The starting design is a 70-residue minibinder that lays two helices against a mostly helical face of an HhH-GPD domain-containing protein from Pseudomonadota. All structures and binding effects here are computed rather than measured, so they may be mistaken.

Target sequence: MVSLCMRLSTGRVARFRLRLLGRHAISKRQFPWRQSEASNYVRIVVELLLQRTRAETVAAFCPSFLTRFPDWWALALADPSELEVVLKPIGLWRRRALAMTLLAQYVVRRGGQWPDNRPQLEALPAVGQYVANSVLLFIHGRREPLLDASMARLLRRYFGLSPIKADIRHDKVLHSTAYLVLAKQNPIEINWAMLDLAAAICRPRMPRCRECPLRRACCFYRNRDSSEGLVMQDEPYVPSKR

Starting binder: MAELERQEEALWKEFERVIDEKKSPGTSPEGRARLQAELNRLFDEMARIYNAKEAVRRRDAALGRPPADR

On binder helix 1, W12 and F15 gather around target Y106, while E9 and E16 form salt bridges to target R109. Farther along, binder I19, K22 and K23 meet the target's P119, Q120 and A123. From helix 2, binder F43, A47 and Y50 cover a largely nonpolar patch that includes target P80, L98, L102 and P125. Each design edits the best binder so far, the incumbent, and is compared with it.

## Design 1: E9D/K22S

Binder E9 pairs with target R109, and binder K22 rests against target P119 and A123. With both shortened, the predicted interface is far worse than that of the start, which remains the incumbent.

The variant has no reliable placement on the target. Aspartate keeps the charge but may fall short of the arginine, and serine lacks lysine's long aliphatic stem. Either edit, or both, could be responsible.

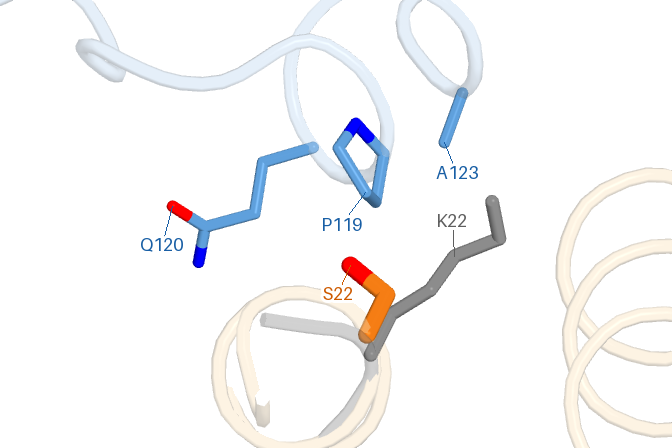
K22S laid onto the incumbent's pose, with the old side chain gray, the new one orange, and target P119, Q120 and A123 blue. Only one of the repeated predictions is pictured each time, with dashes for its possible hydrogen bonds; some don't hold up in repeat predictions, and the text doesn't count them.

## Design 2: M46L

Binder M46, on helix 2, has no consistent contact with the target. The M46L variant is predicted to gain a great deal of affinity, and it becomes the incumbent.

The new leucine sits against target L102, which binder W12 and F43 also touch. Branched and less flexible than methionine, it probably completes this hydrophobic cluster at a smaller cost in conformational freedom.

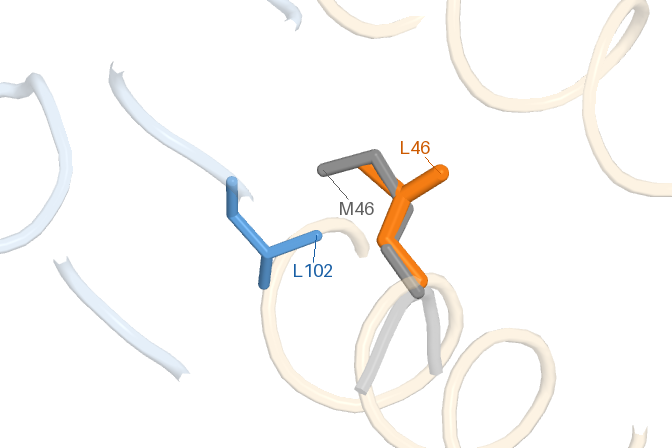
M46L beside target L102.

## Design 3: D20R

This edit reverses the charge of binder D20, which forms a salt bridge from helix 1 to target R110. The variant's affinity is estimated to be far lower than the incumbent's, so D20 stays.

No dependable binding mode emerges. The likely trouble is that an attraction becomes a repulsion, on a part of the target already made positive by R109 and R110.

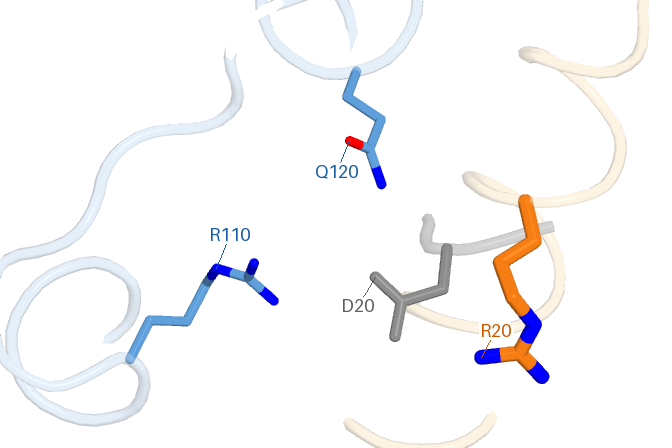
D20R with target R110 and Q120.

## Design 4: I19L/F43L

In the incumbent, binder I19 touches target Y106, Q120, A123 and L124, with a backbone hydrogen bond to Q120. Binder F43 lies against target L102 and P125. Computed binding is much weaker with leucine at both positions, and neither edit is kept.

The pose becomes uncertain even though both side chains remain hydrophobic, which suggests that shape matters. One edit moves a branch point and the other removes a flat ring, but their effects cannot be separated.

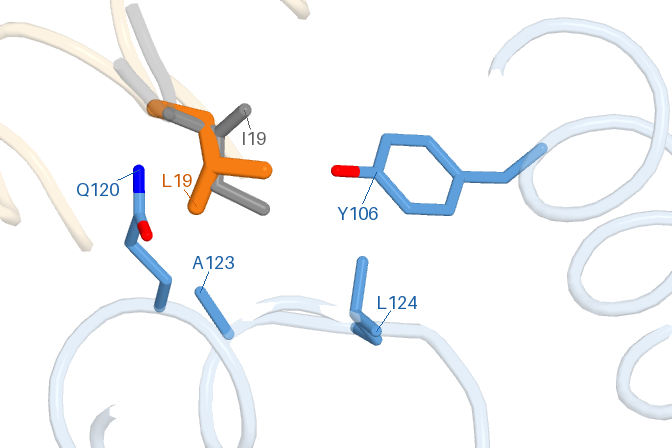
I19L superposed on the incumbent's pose, among target Y106, Q120, A123 and L124.

## Design 5: W12M/D20R

Binder W12 spans target L102, Q105, Y106 and R109, while binder D20 pairs with target R110. With W12M/D20R in place, the binder is expected to underperform the incumbent badly, and both edits are dropped.

There is no trustworthy complex to inspect. D20R was already very damaging alone, so this result says little about methionine at position 12.

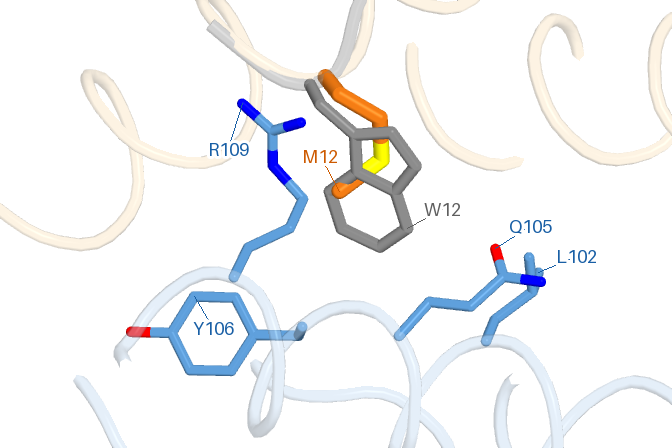
W12M laid onto the incumbent's pose, facing target L102, Q105, Y106 and R109.

## Design 6: L46W

Binder L46, which contacts target L102, is enlarged to tryptophan. Following this edit, the target is predicted to be bound far less well than by the incumbent, so leucine stays.

The variant finds no convincing pose. Leucine ranks above both methionine and tryptophan here, so the site seems to suit a compact aliphatic group, and an indole probably crowds the facing target helix.

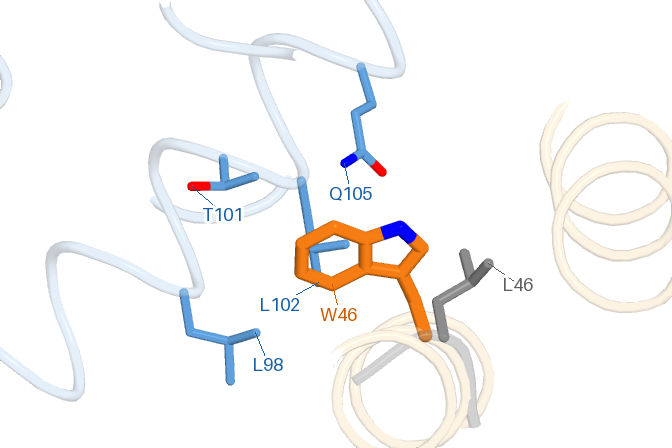
L46W overlaid on the incumbent's pose, with target L98, T101, L102 and Q105.

## Design 7: F43D

Aspartate replaces the ring of binder F43, which covers target L102 and P125. The modelled interface is likely far poorer than the incumbent's, and the edit is discarded.

Its contacts cannot be assigned with confidence. Presumably the short carboxylate leaves the patch uncovered, and burying it would strip away water with no compensating partner in leucine or proline.

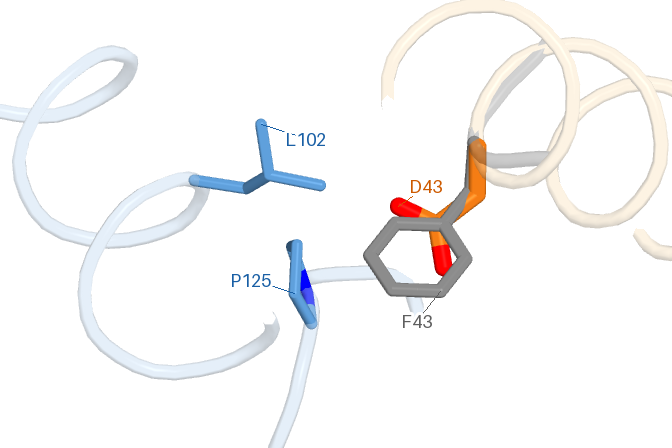
F43D placed in the incumbent's pose, next to target L102 and P125.

## Design 8: F43K

The same phenylalanine, against target L102 and P125, now becomes lysine. This variant is predicted to lose much of its affinity, and F43 is retained.

Again no clear pose results. Lysine offers some aliphatic surface but still ends in a charge. With both signs disfavored, the simplest reading is that this spot needs a nonpolar side chain.

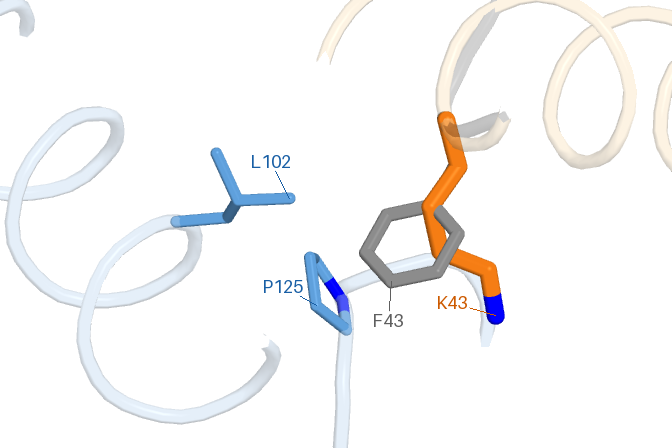
F43K superposed on the incumbent's pose, with target L102 and P125.

## Design 9: A47W

The methyl group of binder A47, on helix 2, touches target L98. With tryptophan there, estimated affinity falls far below the incumbent's, so alanine stays.

The binder's position is left unresolved. Where even alanine reaches the target, the backbones must be close, and a large ring system would plausibly wedge them apart.

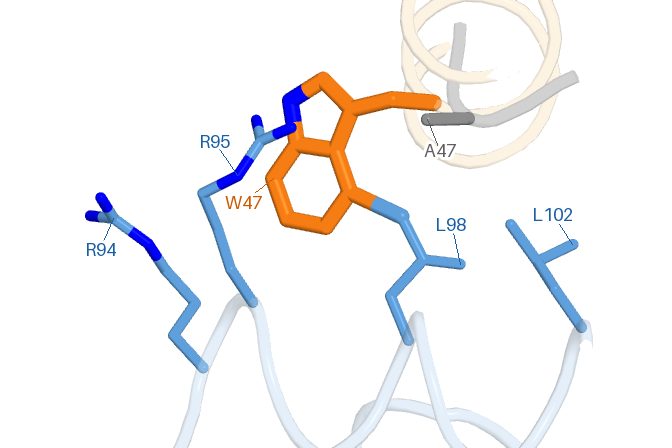
A47W with target R94, R95, L98 and L102.

## Design 10: E9Y

Tyrosine takes the place of binder E9, one of the acidic partners of target R109. Binding is computed to be much weaker, and the incumbent stands.

No reliable arrangement is found. A neutral tyrosine cannot preserve the salt bridge, which probably accounts for the loss. The earlier E9D result is compatible with a need for glutamate's reach too, although K22S confounds that comparison.

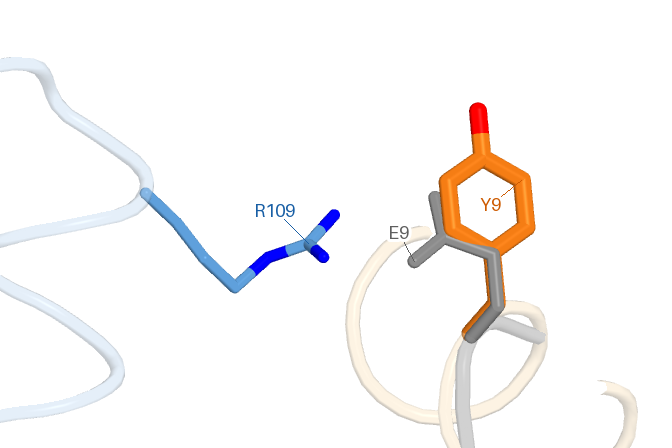
E9Y laid onto the incumbent's pose, near target R109.

## Design 11: W12L

This edit changes only binder W12, whose indole lies across target L102, Q105, Y106 and R109. With leucine in place, the binder is predicted to fall far short of the incumbent, and the edit is not kept.

The complex is poorly defined. Hydrophobicity alone appears insufficient, perhaps because leucine is too small to span neighboring turns of the target helix as the indole does.

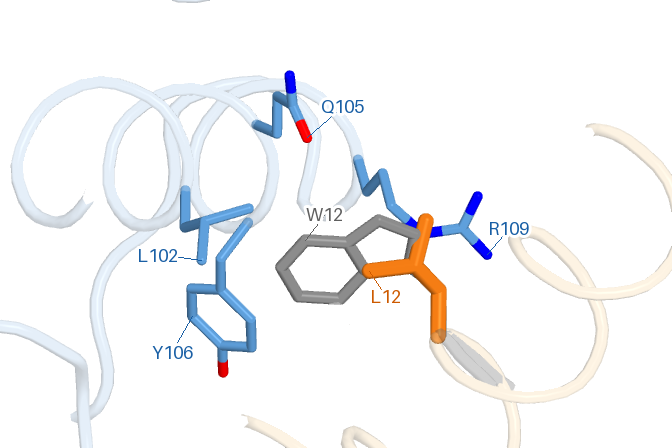
W12L overlaid on the incumbent's pose, against target L102, Q105, Y106 and R109.

## Design 12: W12D

Binder W12 now becomes aspartate, facing the same target residues, R109 among them. After this edit, the target is expected to be held much more weakly than by the incumbent, so tryptophan remains.

No credible pose appears. An acid could in principle pair with that arginine, but binder E9 and E16 already serve it. As with leucine, losing the broad aromatic surface is the likely cost.

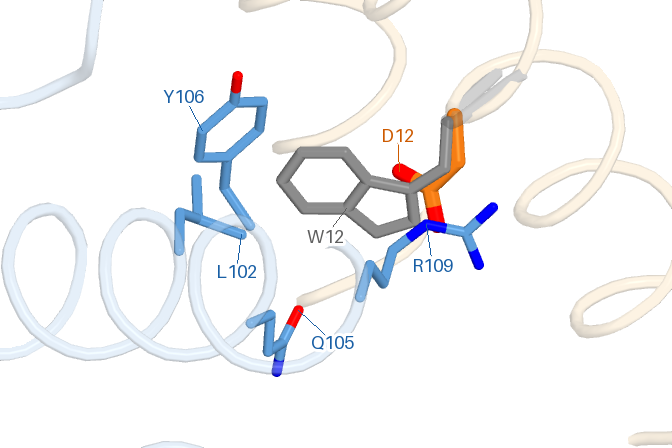
W12D placed in the incumbent's pose, with target L102, Q105, Y106 and R109.

## Design 13: K23W

Binder K23, toward the end of helix 1, leans on target Q120. With tryptophan there, the predicted interface is far worse than the incumbent's, and the edit is set aside.

Without a dependable pose, the contacts offer no explanation. A bulky, rigid ring may simply not fit beside target P119 and Q120.

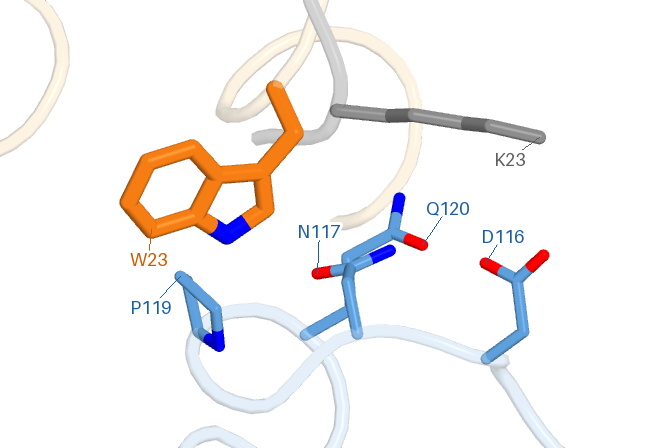
K23W with target D116, N117, P119 and Q120.

## Design 14: K13Q/E54A

Binder K13, on helix 1, only grazes target R109. Binder E54, on helix 2, touches target P80 and lies close to the like charge of target D79. The K13Q/E54A variant is predicted to gain affinity, and both edits pass into the new incumbent.

Binder Q13 remains a marginal contact, and A54 still meets target P80. Elsewhere, binder R58 gains a salt bridge to target D79. Relief of the repulsion between acids is an attractive explanation, but K13Q also removes a positive charge near an arginine, and neither edit is tested alone.

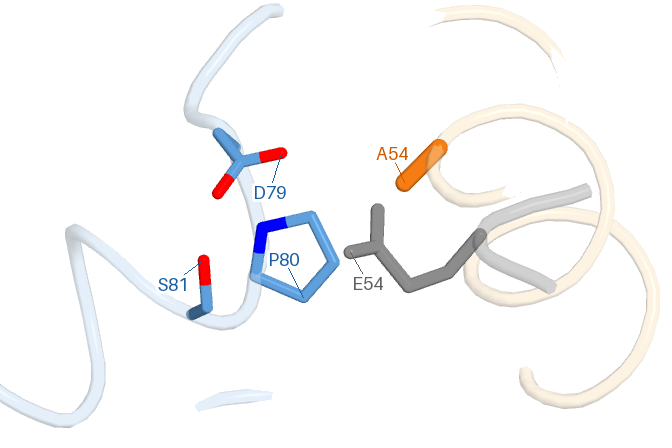
E54A beside target D79, P80 and S81.

## Design 15: K23V

Binder K23, still resting on target Q120, is changed to valine. Affinity is estimated to be higher than the incumbent's, and the edit is carried forward.

Valine touches both P119 and Q120 of the target, and the surrounding contacts shift. Binder F15 picks up target P125, binder I19 meets target Y106, and binder Q36 hydrogen-bonds to the backbone of target A123. In exchange, binder I19 loses its backbone hydrogen bond to target Q120, binder K22 leaves target A123, and binder D44 loses a salt bridge to target R95. A compact nonpolar group probably fits against the proline better than lysine or tryptophan, though the wider rearrangement may contribute.

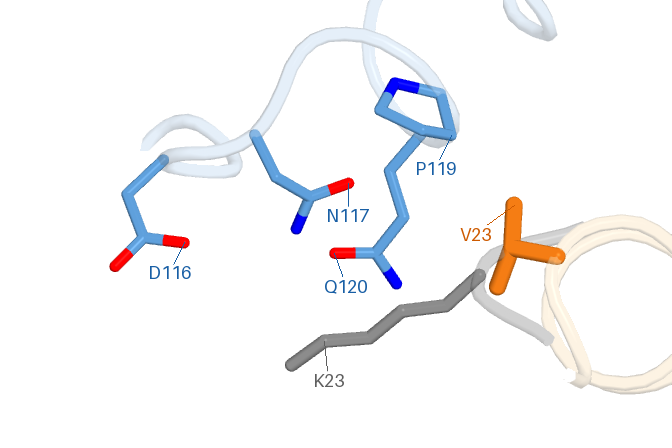
K23V with target D116, N117, P119 and Q120.

## The best design and what the target wants

The best design overall is design 15, which carries K13Q/K23V/M46L/E54A. It is predicted to bind far better than the start, with a confidently modelled interface.

Final binder: MAELERQEEALWQEFERVIDEKVSPGTSPEGRARLQAELNRLFDELARIYNAKAAVRRRDAALGRPPADR

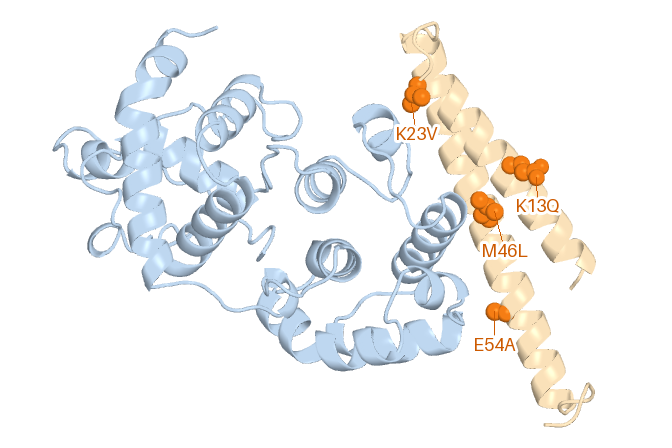
The whole final complex, with the target pale blue, the binder pale orange, and side chains that differ from the start as orange spheres.

The predictions favor a closely fitted hydrophobic core around target L102, Y106 and P125. On the binder, that means tryptophan at 12, phenylalanine at 43 and leucine at 46, supported by F15 and I19. Binder Y50, which is never varied, extends the contact to target P80, L98 and T101 and hydrogen-bonds to the backbone of target A78.

Around that core, the predictions favor binder glutamates at 9 and 16 facing target R109, although only position 9 is probed. They also prefer aspartate to arginine at binder position 20, even though its salt bridge is not among the final contacts. Small nonpolar side chains suit the binder's edges: valine at 23, alanine at 47 and, on the evidence of a paired edit, alanine at 54 near target D79.

The changes to avoid in the binder are a charge at 43, a smaller side chain at 12, loss of the acid at 9, charge reversal at 20, and the bulk of tryptophan at 23, 46 or 47.